User: What surface does this antibody Fv cover on its target, an acyl-CoA thioester hydrolase from the FCB group?

Target: MIKHIYKIRVRYSDTDQMRFVYHAKFFEYFEWARTELLRDYGLPYSEIERMGYLIPVLEAFARFKKPAYYDDLLRIETFMKEIPNLKFRLEYEVYRDVDDELVAEGYTEHVFLDAKTYKPVKPPEVFMNFVIENFKSCKNKRC

Starting Fv: VH: QVQLTESGPGLVAPSQSLSITCTVSGFSLTKAAVHWVRQPPGKGLEWLVVIKADGEKYYNSALKSRLSISKDNSKSQVFLKMNSLQTDDTAMYYCARLGSDSYWGQGTTLTVSS VL: DIELTQSPATLSVTPGDSVSLSCRASQSISIKLHWYQQKSHESPRLLIKYANILMSGIPSRFSGSGSGTDFTLSINSVETEDFGMYFCQQAYTLPMTFGGGTKLEIK

Backbone model:
């Protein structure tokens, strides 16, 4: 599987001073983590788009376990557990970094579209090569 | 149901090493940090060390040179070692989860005496 | 490491009195301050998390306030079951740290 870690600090705009993170913000956190995963593997969204592809979200899901508060450092662990065929799926686990408390979990599913026809296509060969090259046996239960 | 249970030697001579085991249930060590905290008789709580879910470790700065921590995720066990014991290391030793909910073992007493 | 200074070290009171316990941090810890109660021969019990959120099952006479560096635990009308030790703990960063404690004792 592929595993990626990204950290984000909860801001006032994600909450108010006396309340926790609004639940819809977690989909923004998933997007940020996914964007940084793709960037770290050399395929930022801008490069994929330059190659003539779009990557819409087909489905998004979140389950909320515990509140996150202003100024929490959130650790987002993003997983690709299966080598893609047509669709690819990312799974997310959001922890409070200081105590490892699971705050939220979820997934997103994606497909590549041809940017001209808007029809689904197989993932680009360069994307699949990066996935296969980095897809490795997990040494512990978290990978 | 989250549980933590400490087991240790009880009595140890000065200059020896301590080895204490924390056995956990109701959660995975791959998804939670486990902390060690001690309390000398009649005194306050002293945080010692944590092993995080990913195996990253953080130490009380004053004790870092004498402490080590490890875990076995498959056995649900966390291991604390402390070297060069002195009589002032006599304390109750707890393992705990210290998050938005708090879970503590019942503790195990260590006495360092000749 | 972030130091937490609790004051006073001891409070001697009569049941029915109202008291305030102070915890001061050596640097800002936002709202990331927890309060524990420890009775004789027991493990610590979490009373209040994140400065002011009362844990389930804790009587409403307990309350917490503060942010940044200065925090207060208040007990309105102390009952005989409240005597014991009280510790603050910061959960802002690692290494985590505890205050030295305040002993609440009967006068």
């Amino acid at each position: 599987m592929i595993k990626h870690i990204y950290k984000i600090r909860v801001r006032y705009s994600d909450t108010d001073q006396m309340r926790f993170v609004y639940h819809a913000k977690f989909f923004e956190y998933f997007e940020w983590a996914r964007t940084e995963l793709l960037r770290d593997y050399g395929l930022p969204y801008s490069e994929i788009e330059r190659m003539g592809y779009l990557i819409p979200v087909l489905e998004a899901f979140a389950r909320f376990k515990k509140p996150a508060y202003y100024d929490d450092l959130l650790r987002i662990e993003t997983f690709m557990k299966e080598i893609p065929n047509l669709k690819f799926r990312l799974e997310y686990e959001v922890y409070r970094d200081v105590d490892d408390e699971l705050v939220a979990e979820g997934y997103t599913e994606h497909v590549f579209l041809d940017a001209k026809t808007y029809k689904p296509v197989k993932p680009p060969e360069v994307f699949m090569n990066f996935v296969i090259e980095n897809f490795k046996s997990c040494k512990n239960k978290r990978c | 149901q989250v549980q933590l249970t400490e087991s240790g030697p009880g009595l140890v001579a000065p200059s020896q090493s301590l080895s204490i085991t924390c056995t956990v249930s109701g959660f995975s060590l791959t998804k939670a940090a486990v902390h060690w905290v001690r309390q000398p008789p009649g005194k306050g709580l002293e945080w010692l060390v944590v092993i995080k879910a990913d195996g990253e470790k953080y130490y009380n700065s004053a004790l870092k040179s004498r402490l080590s921590i490890s875990k076995d995720n498959s056995k649900s066990q966390v291991f604390l070692k402390m070297n060069s014991l002195q009589t002032d290391d006599t304390a109750m030793y707890y393992c705990a989860r210290l998050g938005s909910d708090s879970y503590w073992g019942q503790g195990t007493t260590l006495t360092v005496s000749s | 490491d972030i130091e937490l200074t609790q004051s006073p070290a001891t409070l001697s009171v009569t049941p029915g009195d109202s008291v305030s316990l102070s915890c001061r941090a050596s640097q800002s810890i936002s709202i990331k301050l927890h309060w524990y109660q420890q009775k004789s021969h027991e493990s610590p019990r979490l009373l209040i998390k994140y400065a002011n959120i009362l844990m389930s099952g804790i009587p409403s006479r307990f309350s917490g306030s503060g942010s940044g560096t200065d925090f207060t635990l208040s007990i309105n009308s102390v009952e005989t079951e409240d005597f014991g030790m009280y510790f603050c703990q910061q959960a802002y960063t690692l290494p985590m740290t505890f205050g030295g404690g305040t002993k609440l004792e009967i006068k």

Expert: It covers a patch of strands and loops rich in aspartate and glutamate, with tyrosines and some basic residues among them. Nothing here is measured in a lab: the structures are predicted, and each effect is judged by how a model rates the interface. Numbering is sequential along each chain, and binder residues are labelled heavy or light.

User: What does light T93R do?

Expert: This design is expected to bind about as well as the start. In CDR-L3, light Thr93 only grazes target Val98, and the longer arginine does no more. The starting Fv remains the working design.

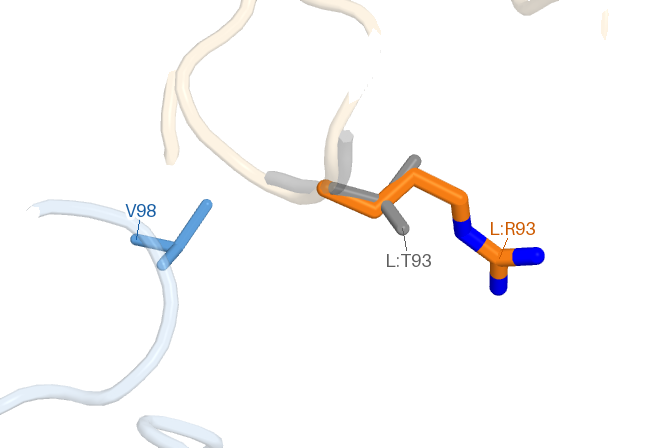
Light T93R is shown near target Val98, with the old side chain gray, the new one orange and the target blue. Throughout, dashed lines are the polar contacts of just the one model drawn; the text follows the consensus of the predictions, so the two can differ.

User: And heavy K31Q?

Expert: Predicted binding is essentially unchanged. Heavy Lys31, in CDR-H1, forms a salt bridge with target Glu93, whereas the neutral glutamine just brushes target Tyr95 and Asp100. That suggests the bridge contributes little. The lysine stays.

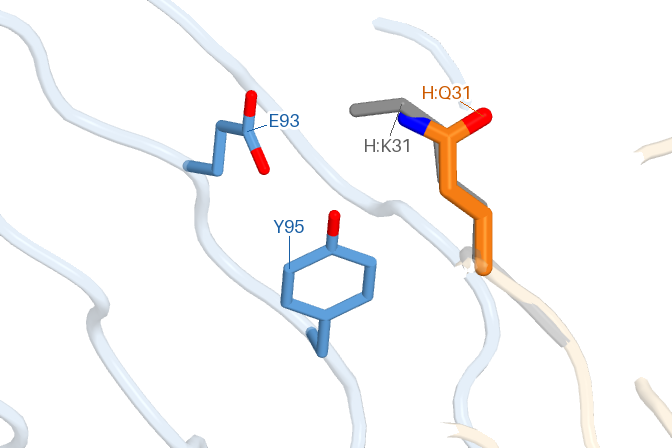
Heavy K31Q is shown with target Glu93 and Tyr95.

User: How does light Y92I fare?

Expert: It is expected to be a comparable binder and is not kept. Tyrosine and isoleucine at this CDR-L3 position both make only marginal contact with target Asp71 and Val98, so the ring appears dispensable in this setting.

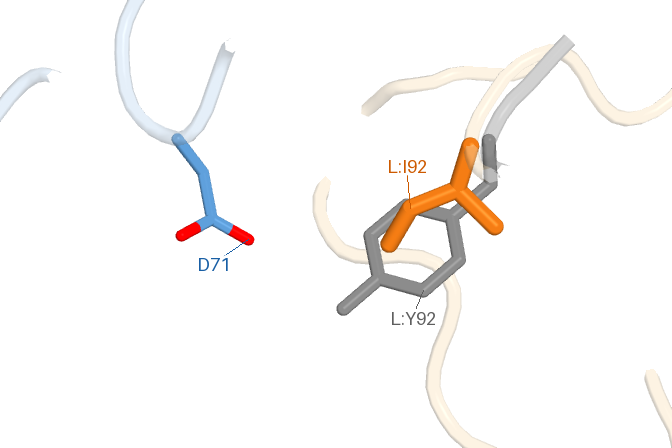
Light Y92I is shown beside target Asp71.

User: What about heavy D101H?

Expert: The model expects neither a stronger nor a weaker binder. Heavy Asp101, in CDR-H3, forms a salt bridge with target Lys66 but sits near the similarly charged target Glu101. Histidine removes that pairing of like charges and replaces the bridge with a hydrogen bond, so gain and loss may cancel. The aspartate is retained.

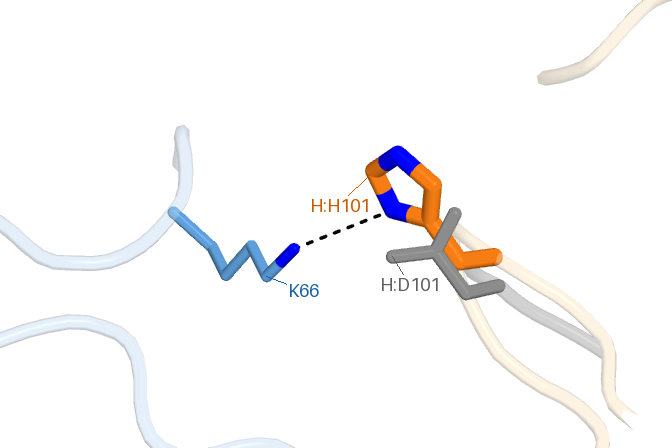
Heavy D101H is shown with target Lys66.

User: Does heavy T30Q change anything?

Expert: Expected binding stays level, and the working design stands. Neither side chain at this CDR-H1 position keeps a steady contact with the target.

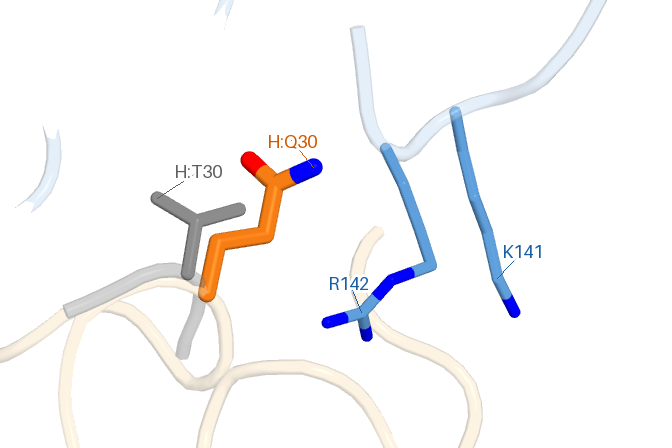
Heavy T30Q is shown with target Lys141 and Arg142.

User: What happens with heavy A53K?

Expert: This design is expected to be a stronger binder. Heavy Ala53, in CDR-H2, rests against target Asp100 and hydrogen-bonds to it through the binder's backbone. Lysine keeps both contacts, lies along target Tyr95 and reaches target Glu77 for a salt bridge. Its long hydrocarbon stem and charged tip plausibly gain more than they lose by approaching the positive target Lys3 and Arg75. This becomes the working design.

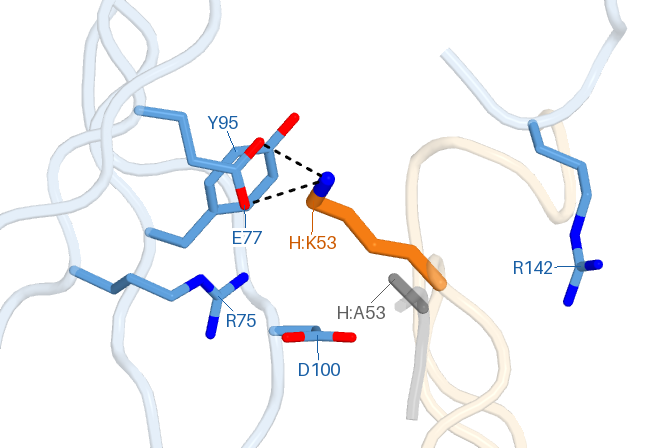
Heavy A53K is shown among target Arg75, Glu77, Tyr95, Asp100 and Arg142.

User: And heavy Y103W/light T93A together?

Expert: The pair is predicted to bind much like the working design. In CDR-H3, heavy Tyr103 skims target Lys66, while tryptophan has no lasting contact. Light Ala93 grazes target Val98 as the threonine does. The salt bridge from heavy Asp101 to target Lys66 also disappears, hinting again that it is not essential. Neither mutation is carried forward.

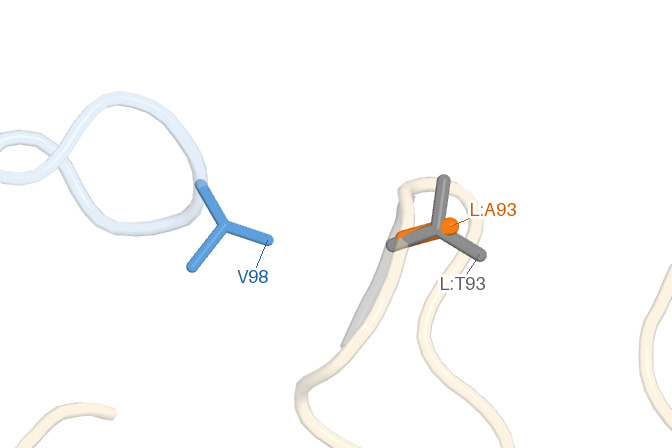
Light T93A is shown near target Val98.

User: What comes of heavy K52S/light Y50W?

Expert: A weaker binder is expected. Heavy Lys52, in CDR-H2, lies near target Arg75 but forms salt bridges with target Asp97 and Asp100, hydrogen-bonding to the backbone of the former and packing against the latter. The short, neutral serine retains only a faint touch on target Asp100.

In CDR-L2, light Trp50 still leans on target Tyr69 but trades the tyrosine's hydrogen bond to target Arg96 for packing. Light Ser30 also loses its hydrogen bond to target Asp71. The missing lysine is a likely cause, though the two mutations are not separated. Both are dropped.

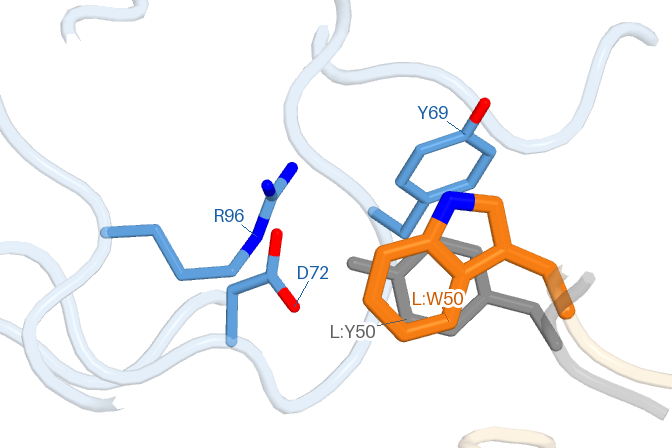
Light Y50W is shown with target Tyr69, Asp72 and Arg96.

User: How about heavy K52R/D54H?

Expert: Compared with the working design, it is expected to be a weaker binder. Heavy Arg52 keeps the bonds to target Asp97 and packs against target Arg75 and Asp100, but no longer forms a salt bridge with that second aspartate. Nearby in CDR-H2, histidine removes the negative charge of heavy Asp54 from beside target Glu77 and hydrogen-bonds to target Glu93 and Tyr95.

Other contacts shift too. Light Tyr92 engages target Asp71, and light Met96 meets target Asp99. Heavy Lys53 is no longer close to target Arg75 but loses its bridge to target Glu77, as heavy Asp101 does with target Lys66. The lost CDR-H2 bridges may outweigh the gains, but neither mutation can be blamed alone, and neither is kept.

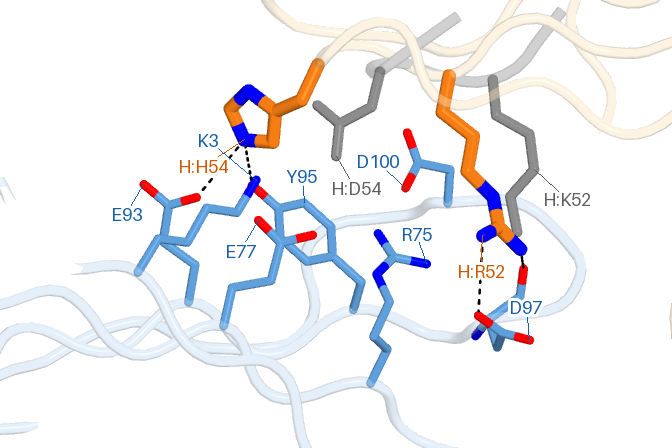
Heavy K52R/D54H is shown with target Lys3, Arg75, Glu77, Glu93, Tyr95, Asp97 and Asp100.

User: What does heavy A33K/D54R give?

Expert: It is expected to be a far weaker binder and is set aside. In the working design, heavy Ala33 of CDR-H1 lightly contacts target Asp99 and Asp100, and heavy Asp54 lies near target Glu77. Positive charges might seem to suit such neighbours, yet the model cannot place the mutated Fv reliably, so there are no new contacts to interpret. Crowding by two long side chains is one possibility.

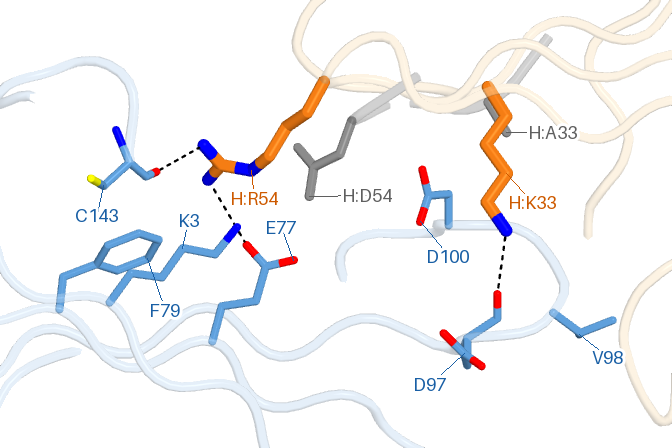
Heavy A33K/D54R is shown with target Lys3, Glu77, Phe79, Asp97, Val98, Asp100 and Cys143.

User: And heavy G99Q?

Expert: The prediction is a stronger binder. With no side chain, heavy Gly99 in CDR-H3 hardly reaches target Asp99 and Glu101. Glutamine packs against both and hydrogen-bonds to the backbone of target Asp99, probably filling space with a polar group that suits the acidic surroundings. Elsewhere, light Ile31 settles against target Tyr69, while light Ser30 loses its hydrogen bond to target Asp71. The mutation joins heavy A53K in the working design.

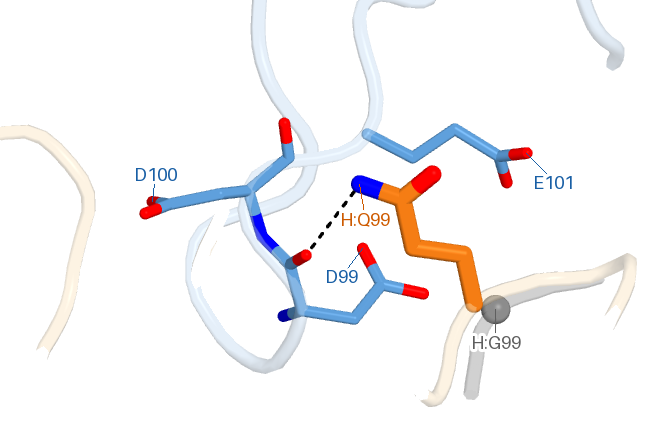
Heavy G99Q is shown with target Asp99, Asp100 and Glu101.

User: What is the effect of heavy A32S/light S30T?

Expert: Together they are expected to make a stronger binder. Heavy Ser32, in CDR-H1, only brushes target Asp100, as alanine does. In CDR-L1, light Ser30 sits at the fringe of target Tyr70 and Asp71, whereas threonine, with its extra methyl group, packs against that tyrosine. Light Lys32 also gains a hydrogen bond to the backbone of target Asp71. The visible gains are on the light chain, but the credit belongs to the pair, and both enter the working design.

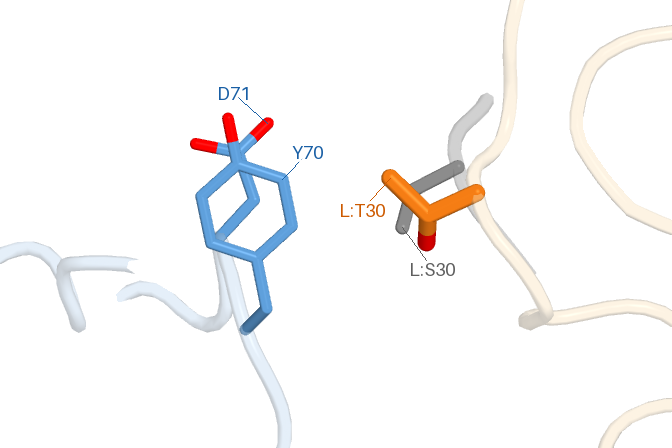
Light S30T is shown beside target Tyr70 and Asp71.

User: How does heavy K31R do?

Expert: An equally strong binder is expected, more or less. In the working design, heavy Lys31 now only skims target Tyr95 and Asp100. Arginine restores the salt bridge to target Glu93, but making it seems to matter as little as losing it does with glutamine. The lysine stays.

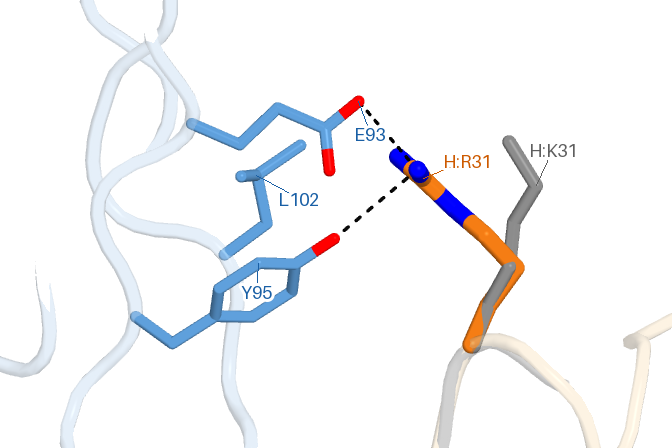
Heavy K31R is shown with target Glu93, Tyr95 and Leu102.

User: And heavy D101E?

Expert: Predicted binding holds about steady, so the mutation is not adopted. Heavy Asp101 now makes just a glancing contact with target Glu101, and the longer glutamate reaches target Lys66 for a salt bridge. As with histidine here, the kind of link to that lysine appears to count for little.

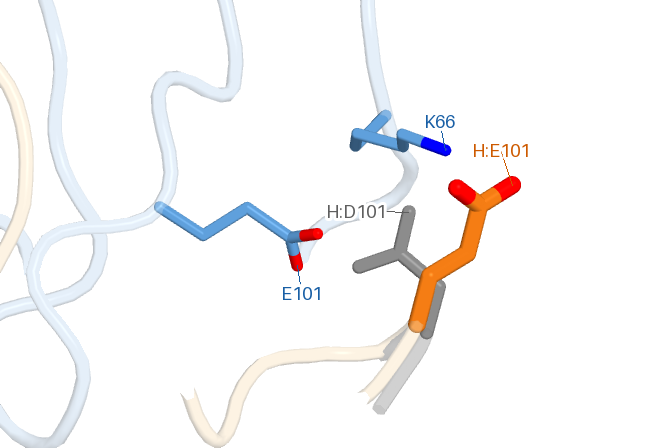
Heavy D101E is shown with target Lys66 and Glu101.

User: Which design comes out best overall?

Expert: The working design carrying heavy A32S/A53K/G99Q and light S30T, which is expected to be a far stronger binder than the start. Its interface is predicted with confidence.

Final Fv: VH: QVQLTESGPGLVAPSQSLSITCTVSGFSLTKSAVHWVRQPPGKGLEWLVVIKKDGEKYYNSALKSRLSISKDNSKSQVFLKMNSLQTDDTAMYYCARLQSDSYWGQGTTLTVSS VL: DIELTQSPATLSVTPGDSVSLSCRASQSITIKLHWYQQKSHESPRLLIKYANILMSGIPSRFSGSGSGTDFTLSINSVETEDFGMYFCQQAYTLPMTFGGGTKLEIK

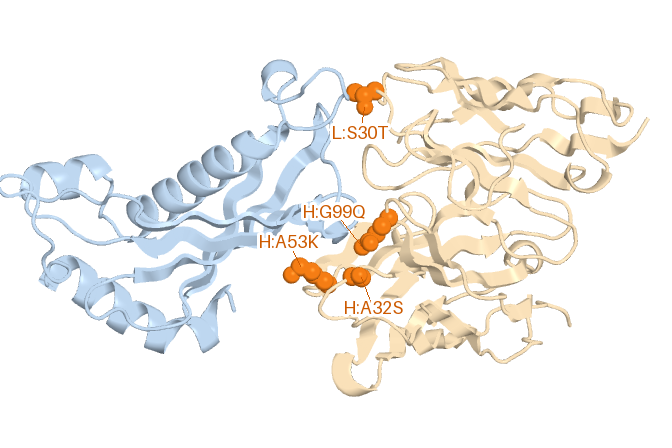
The whole final complex is shown with the target pale blue, the binder pale orange and the side chains that differ from the start as orange spheres.

User: So what does this target want from a binder?

Expert: The predictions favor a heavy chain that grips the acidic stretch from target Asp97 to Glu101. Heavy Lys52 pairs with target Asp97 and Asp100, while heavy Lys53 extends across target Tyr95 to Glu77. A small heavy Ala33 fits against target Asp100, the neutral, polar heavy Gln99 and Ser100 supply hydrogen bonds to target Asp99 and Glu101 respectively, and heavy Asp54 pairs with target Lys3.

On the light chain, the favored design packs Thr30, Ile31 and Tyr50 against the neighbouring target Tyr69 and Tyr70. Light Lys32 bonds to the backbone there and to target Asp72, light Tyr50 hydrogen-bonds to target Arg96, and the hydrophobic light Leu94 covers target Val98. Several of these positions are never varied, so their importance is inferred from contacts.

The predictions disfavor heavy K52S/light Y50W, heavy K52R/D54H and especially heavy A33K/D54R, each judged only as a pair. Salt bridges from heavy positions 31 and 101 bring no clear predicted benefit. Even on this acidic surface, added positive charge seems to help only where the side chain also fits.